# Reviewing a nanobody interface with a Parachlamydiales monooxygenase

The site on this antibiotic biosynthesis monooxygenase from Parachlamydiales posed a mixed chemical problem. Its largely helical surface set a tyrosine and several nonpolar side chains among glutamates, so a binder had to cover greasy patches while accommodating negative charge. All structures here were modeled, and every binding outcome was a prediction drawn from them, not a measurement.

Target sequence: MFAVIYRGYVKTGCEAYYLECWTTVASYFVEECGALGSTLHKTDEGMWIAYSKWPDKATRDALWSSGKGEANAKLPLHVQEAINGLKLCLEEEKLLPEICMEVLEEIAPRRF

Starting nanobody (VHH): EVQLVESGGGLVQAGGSLRLSCVASGISISGLPMAWYRQPPGNERDWVATIDGSTTFYADSVKGRFTVSRDNAKNTLYLQMNSLEPEDTATYYCWDLENDIWGQGTLVTVSS

The predicted pose of the binder on its target:
């Protein structure tokens, strides 16, 4: 099982638009692309952090073009446009690399 | 040079409707991500809606009441505002997200 952390700073005034775009993309990835869940966070210091789980890294990577951060042209147009919205809302000078991780153990509450 | 000019603001009673226009000159808005923002009196600018290609995104507070659209032949962005509430009182701005160009704004006042 693969997990990834994305980190960045959202431009002042773009927070609501960023959240709408993020929700569009994350929902599509979970519902249609095999993602195993996603959570978006904001730290006390103002950093925005997304945590996402996947069956493996290859499944996540198939959704992106060879250029980093560019949507696969086979994604629905509304998802590609939401990805563009994410890019426009981020402070480009403060971009941070993703953190790729192997999930070793997960403990979660039971939901019935 | 590039300019965005908003119009169509005014005084309207709660429950009423208005259509705002944003006429662009010096650039074509066809294919550009374009947004509406609003600044309530004494507050910060808030995102209202974005159109990118044919995909539209809305803040939760305006979903179902506001519609963003564009007419590429007239190089004009529109915001149709229905079921207006006093909380919609603000100066409305159009924004070219990619080029970071704002209009001067048009005032909408919604009376109770």
């Amino acid at each position: 099982m693969f997990a990834v952390i994305y980190r960045g700073y959202v431009k002042t005034g773009c927070e609501a638009y960023y959240l709408e775009c993020w929700t569009t993309v994350a929902s599509y990835f979970v519902e249609e692309c095999g993602a195993l869940g996603s959570t978006l966070h904001k730290t006390d210091e103002g950093m925005w952090i997304a945590y996402s789980k996947w069956p493996d890294k290859a499944t996540r990577d198939a959704l992106w073009s060879s250029g980093k951060g560019e949507a696969n042209a086979k994604l629905p147009l509304h998802v590609q446009e939401a990805i563009n919205g994410l890019k426009l809302c981020l402070e480009e000078e403060k971009l941070l690399p993703e953190i790729c991780m192997e999930v070793l153990e997960e403990i979660a509450p039971r939901r019935f | 040079e590039v300019q965005l000019v908003e119009s169509g603001g005014g005084l309207v009673q709660a429950g009423g409707s208005l259509r705002l226009s944003c006429v662009a000159s010096g650039i074509s808005i066809s294919g550009l991500p374009m947004a509406w923002y609003r600044q309530p009196p004494g507050n910060e600018r808030d995102w209202v809606a974005t159109i990118d290609g044919s995909t539209t995104f809305y803040a939760d507070s305006v979903k179902g009441r506001f519609t963003v659209s564009r007419d590429n032949a007239k190089n004009t962005l529109y915001l149709q505002m229905n079921s207006l509430e006093p909380e919609d009182t603000a100066t409305y701005y159009c924004w070219d997200l990619e080029n970071d160009i704002w209009g001067q704004g048009t005032l909408v006042t919604v009376s109770s």

Residues are numbered sequentially along each chain, not by an antibody scheme. Each mutant was built on and compared with the baseline, meaning the best design up to that point.

## CDR2 and the helical face

S54H+L97I ranked about level with the starting design and was not kept. In CDR2, S54 had only grazed target L77 and E81, whereas histidine rested against L77 and made a backbone hydrogen bond to E81. In CDR3, isoleucine preserved the leucine's contact with target Y17. The added contacts brought no net predicted gain.

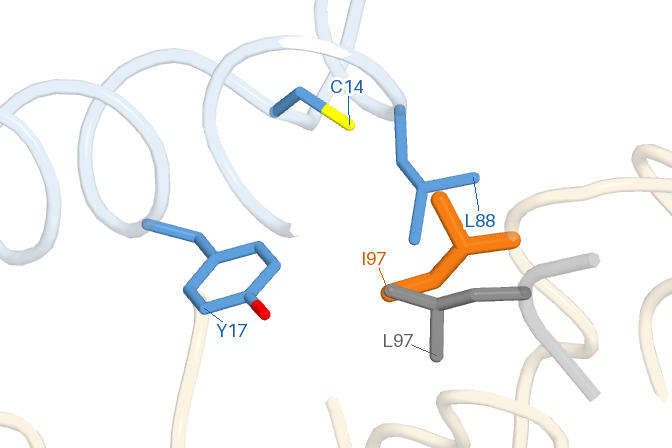
L97I near target C14, Y17 and L88, with the old side chain gray, the new one orange and target residues blue. Each close-up shows one of several predicted models, with close polar atoms joined by dashes; the description keeps to bonds found in a majority of the models.

T55M was predicted to impair binding severely. The CDR2 threonine had packed against target H78 and E81, hydrogen bonding to E81 through both side chain and backbone. The mutant could not be placed reliably, perhaps because methionine is longer and lacks the hydroxyl.

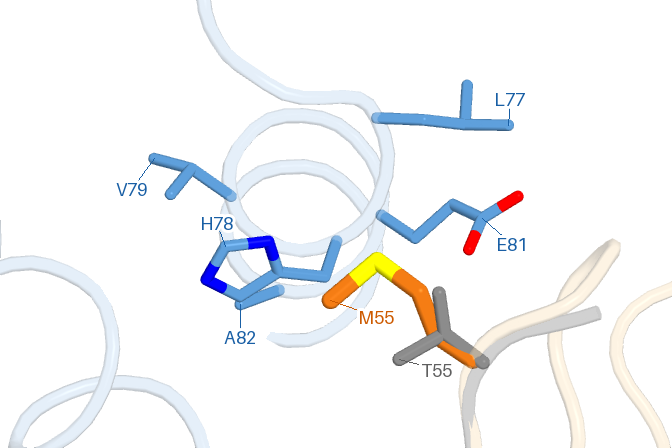
T55M overlaid on the baseline pose, near target L77, H78 and E81.

T50D+F57L scored far below the baseline. Within CDR2, T50 had touched target Y17, while F57 had spanned target Y17, E20, C21, E81 and A82. No dependable complex emerged. Either adding a carboxylate near an acidic surface or removing the ring could have been responsible.

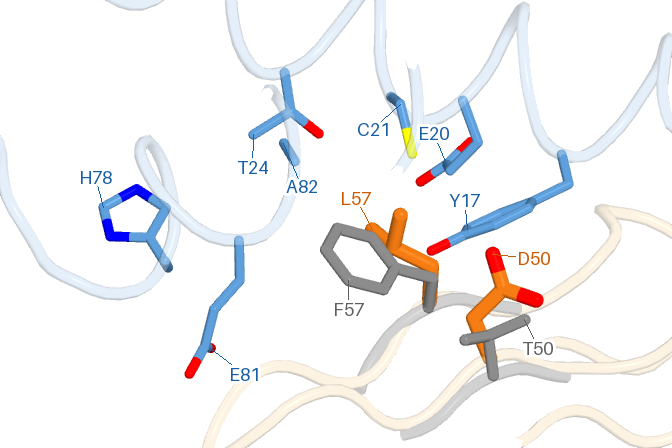
T50D+F57L overlaid on the baseline pose, with target Y17, E20, C21, E81 and A82.

P33F+Y58R came out far behind in the prediction, with no clear binding mode. P33 in CDR1 had leaned on target L88, and Y58 in CDR2 had only brushed target E20. Phenylalanine may have crowded the L88 contact, but its effect could not be separated from the arginine's.

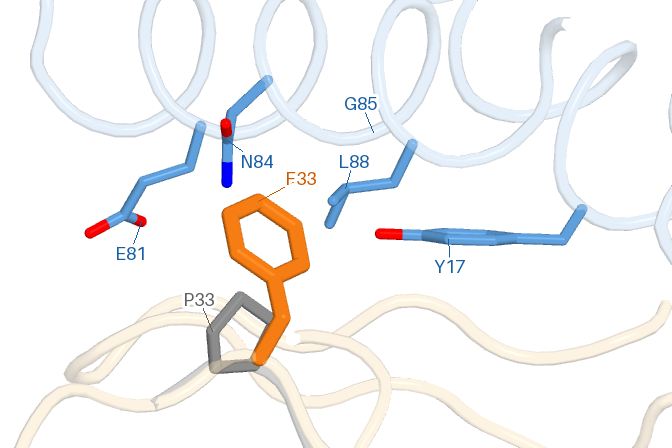
P33F overlaid on the baseline pose, near target Y17, N84 and L88.

Y58F left predicted binding essentially unchanged, so the starting design remained the baseline. Both rings made only glancing contact with target E20, suggesting that the tyrosine hydroxyl contributed little.

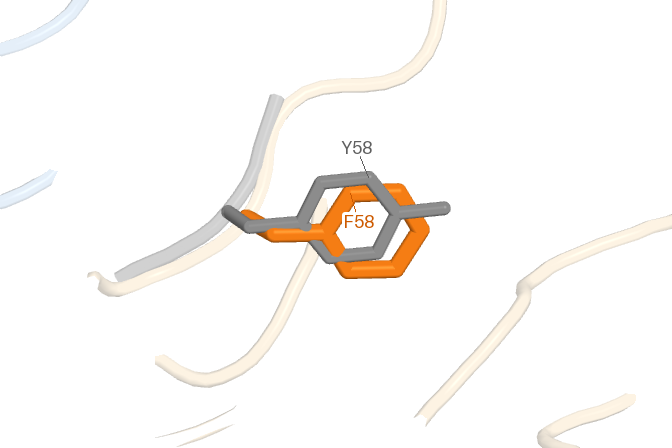
Y58F, with no target residue close enough to be drawn.

F57N+Y58H ranked far worse. A small polar amide replaced the binder ring that had lain across target Y17, E81 and their neighbors, and the model found no convincing pose. Losing that broad contact seemed a likelier cause than altering the peripheral Y58, although this pair did not isolate it.

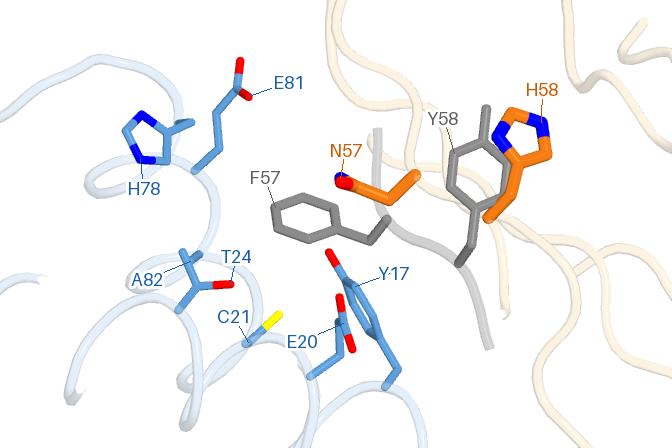
F57N+Y58H with target Y17, E20, C21, E81 and A82.

T50P+Y58V was predicted to bind much more weakly. The original side chains had met target Y17 and skimmed target E20, respectively, but their replacements could not be positioned with confidence. Proline removes a backbone hydrogen-bond donor and may have distorted the strand leading into the CDR2 loop. The valine's share was unknown.

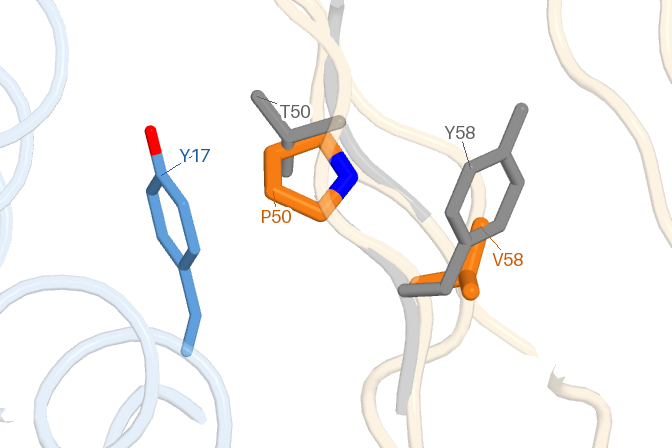
T50P+Y58V overlaid on the baseline pose, beside target Y17.

T55R+F57L scored far below the baseline and gave no reliable pose. Arginine could in principle have paired with target E81, but the mutant gave up both the threonine hydroxyl and the aromatic ring that had engaged that glutamate. Any charge attraction apparently failed to compensate.

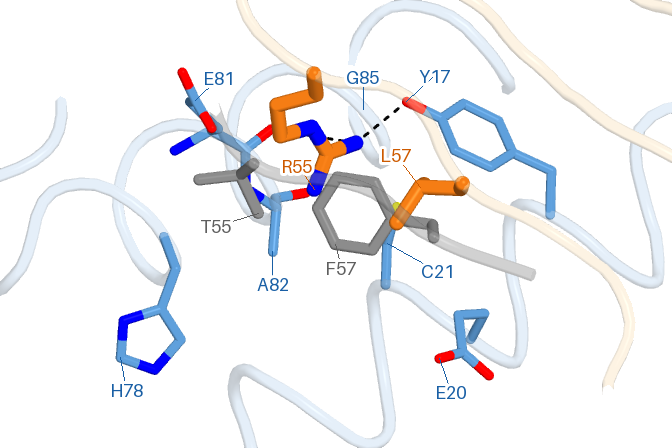
T55R+F57L with target Y17, E20, H78 and E81.

F57L alone was predicted to impair binding sharply, enough to account for the poor showing of both pairs that contained it. Leucine kept the position hydrophobic, yet the docking became uncertain. The surface formed by target Y17, E20, C21, E81 and A82 probably needed the reach and flat face of a ring.

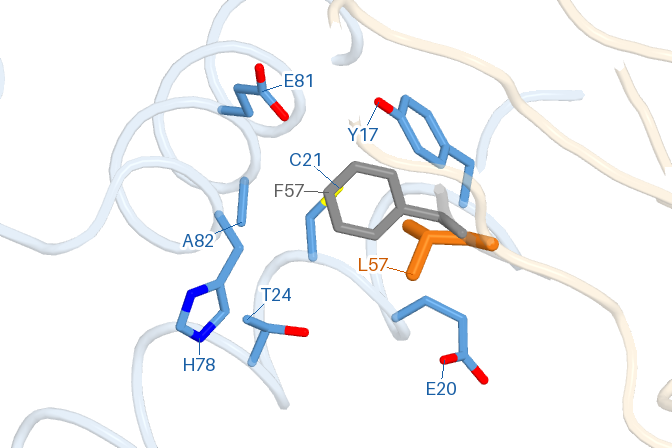
F57L among target Y17, E20, C21, E81 and A82.

## CDR1 and CDR3 beside target L88 and Y17

P33V ranked on a par with the baseline and was not adopted. Valine met target L88 as proline had, suggesting that a compact nonpolar side chain was sufficient there.

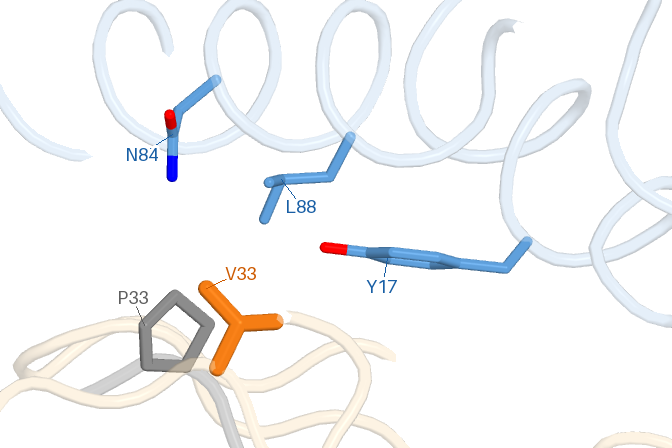
P33V near target Y17, N84 and L88.

With P33I+L97D, the design fell far behind in the prediction. The binder's P33 and L97 had made nonpolar contacts with target L88 and Y17, respectively, and no trustworthy pose remained. Burying aspartate against the tyrosine would plausibly be costly, though the larger isoleucine could also have interfered.

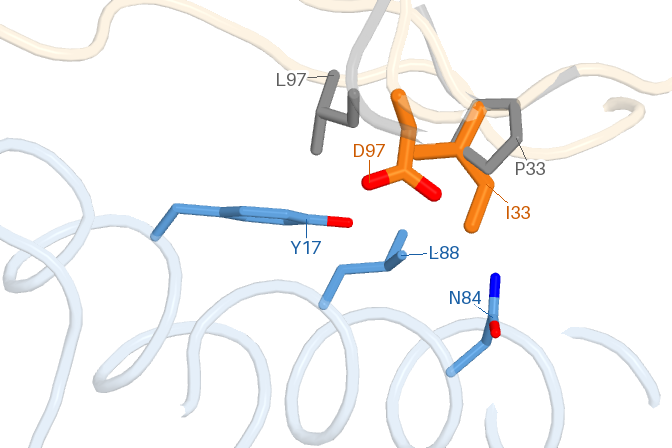
P33I+L97D overlaid on the baseline pose, with target Y17, N84 and L88.

## The CDR2 turn and its surroundings

G53L+S54D made no appreciable difference to the ranking and was dropped. Leucine packed against target E81, which glycine had scarcely reached, while aspartate lost the serine's faint contacts with target L77 and E81. The two effects may have canceled, or both may have been small.

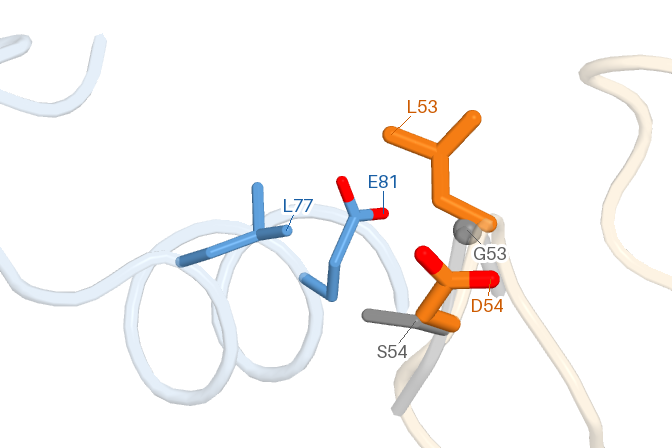
G53L+S54D beside target L77 and E81.

T55H ranked far worse than the baseline. Histidine can form hydrogen bonds, but it yielded no credible arrangement in place of the threonine's fit against target H78 and E81. Together with the methionine result, this suggested that compact shape mattered and polarity alone was insufficient.

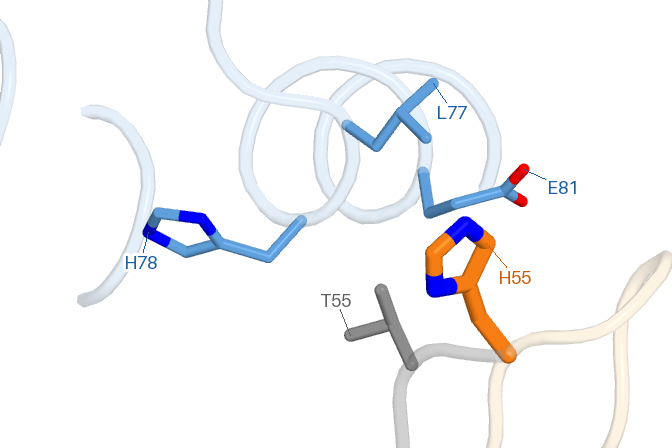
T55H with target L77, H78 and E81.

S54R+Y58N scored about the same as the baseline and was not retained. Arginine only grazed target E81 and lost the serine's light touch on target L77. Asparagine stayed as marginal to target E20 as tyrosine had been. Both binder positions therefore looked tolerant.

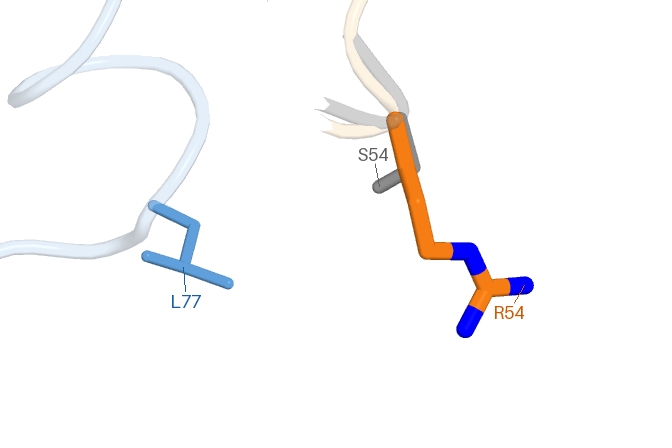
S54R beside target L77.

M34I+Y58F was predicted to improve binding, and both substitutions entered the baseline. Neither methionine nor isoleucine at CDR1 position 34 had a steady target contact, and binder position 58 still only brushed target E20. Elsewhere, the binder's S54 gained a backbone hydrogen bond to target E81. Because Y58F alone had been neutral, the gain pointed to M34I, by itself or in combination. Altered packing inside the nanobody may have adjusted the loops, since the substituted residues' own contacts did not explain the result.

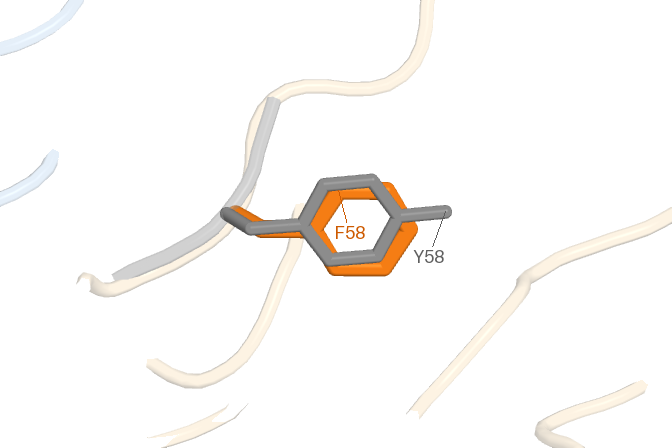
Y58F from M34I+Y58F, with no target residue near enough to show.

G53R+T55F came out far behind this new baseline in the prediction and lacked a well-defined pose. Arginine replaced a glycine that had hardly touched target E81, and phenylalanine replaced the threonine seated against target H78 and E81. The result matched the other bulky substitutions at binder position 55, although arginine may have contributed.

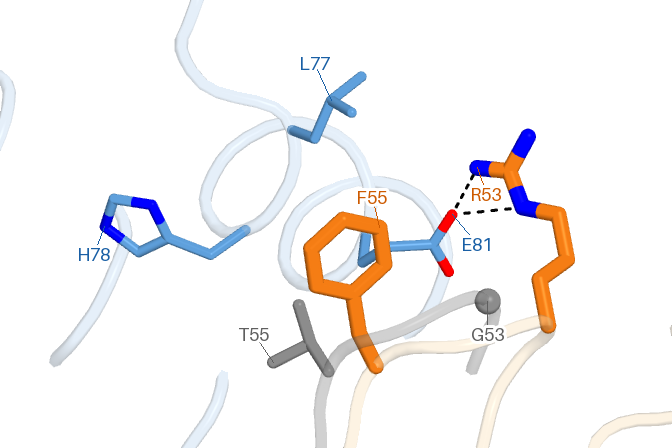
G53R+T55F near target L77, H78 and E81.

D52S was predicted to bind more tightly and was carried forward. The CDR2 aspartate had packed against target E81 and hydrogen bonded to target N84. Serine kept the packing and bonded to E81 instead. Replacing an acid beside a glutamate with a neutral donor probably eased repulsion. The gain came despite the loss of the hydrogen bonds from binder S54 and T55 to target E81, suggesting that the threonine's fit mattered more than its bonding.

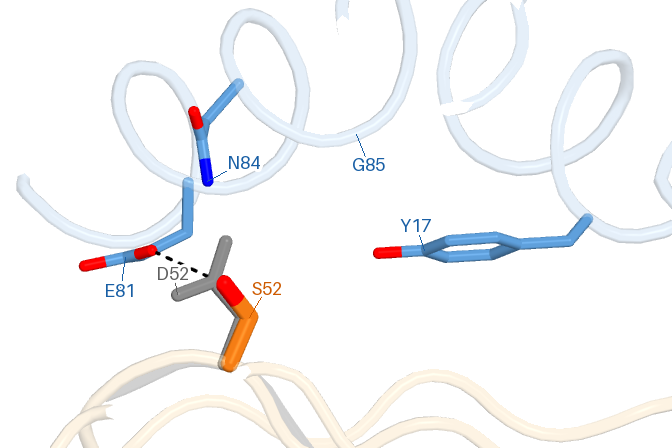
D52S with target Y17, E81, N84 and G85.

## The whole interface

The best design was M34I+D52S+Y58F. It ranked far better than the start, and its interface was predicted with moderate confidence.

Final sequence: EVQLVESGGGLVQAGGSLRLSCVASGISISGLPIAWYRQPPGNERDWVATISGSTTFFADSVKGRFTVSRDNAKNTLYLQMNSLEPEDTATYYCWDLENDIWGQGTLVTVSS

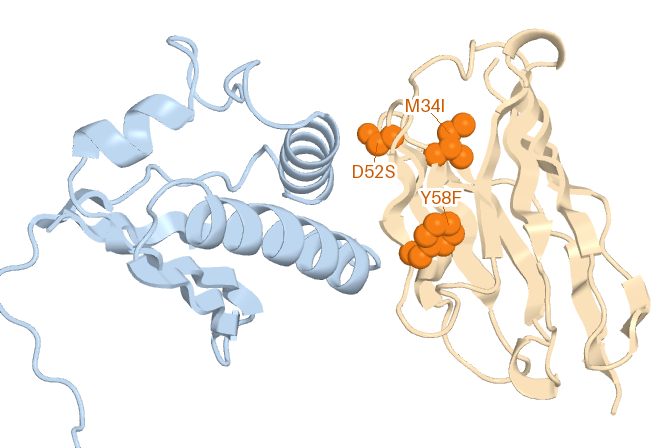
The final complex, with the target pale blue, the binder pale orange and the side chains of M34I+D52S+Y58F as orange spheres.

The predictions favored a binder anchored by CDR2: an aromatic F57 across target Y17, E20, E81 and A82, a compact T55 against target H78 and E81, and a small neutral donor at position 52 facing E81. They accepted proline or valine at binder position 33 against target L88, and leucine or isoleucine at 97 against target Y17. Isoleucine at binder position 34 was favored alongside F58, while positions 54 and 58 tolerated varied chemistry.

Other contacts persisted but were never varied, so their importance remained untested. Framework Y37 hydrogen bonded to the backbone of target G13, framework W47 covered target A16, Y17 and E20, and framework K63 formed a salt bridge with E20, which also lay near the binder's like-charged D60. In CDR3, W95 met target C14 and E98 met target L88.

The clearest things to avoid, by these predictions, were bulk at binder position 55 and loss of the ring at 57. Aspartate or proline at 50, aspartate at 97 and larger residues at 33 were also suspect, although each appeared only in a pair.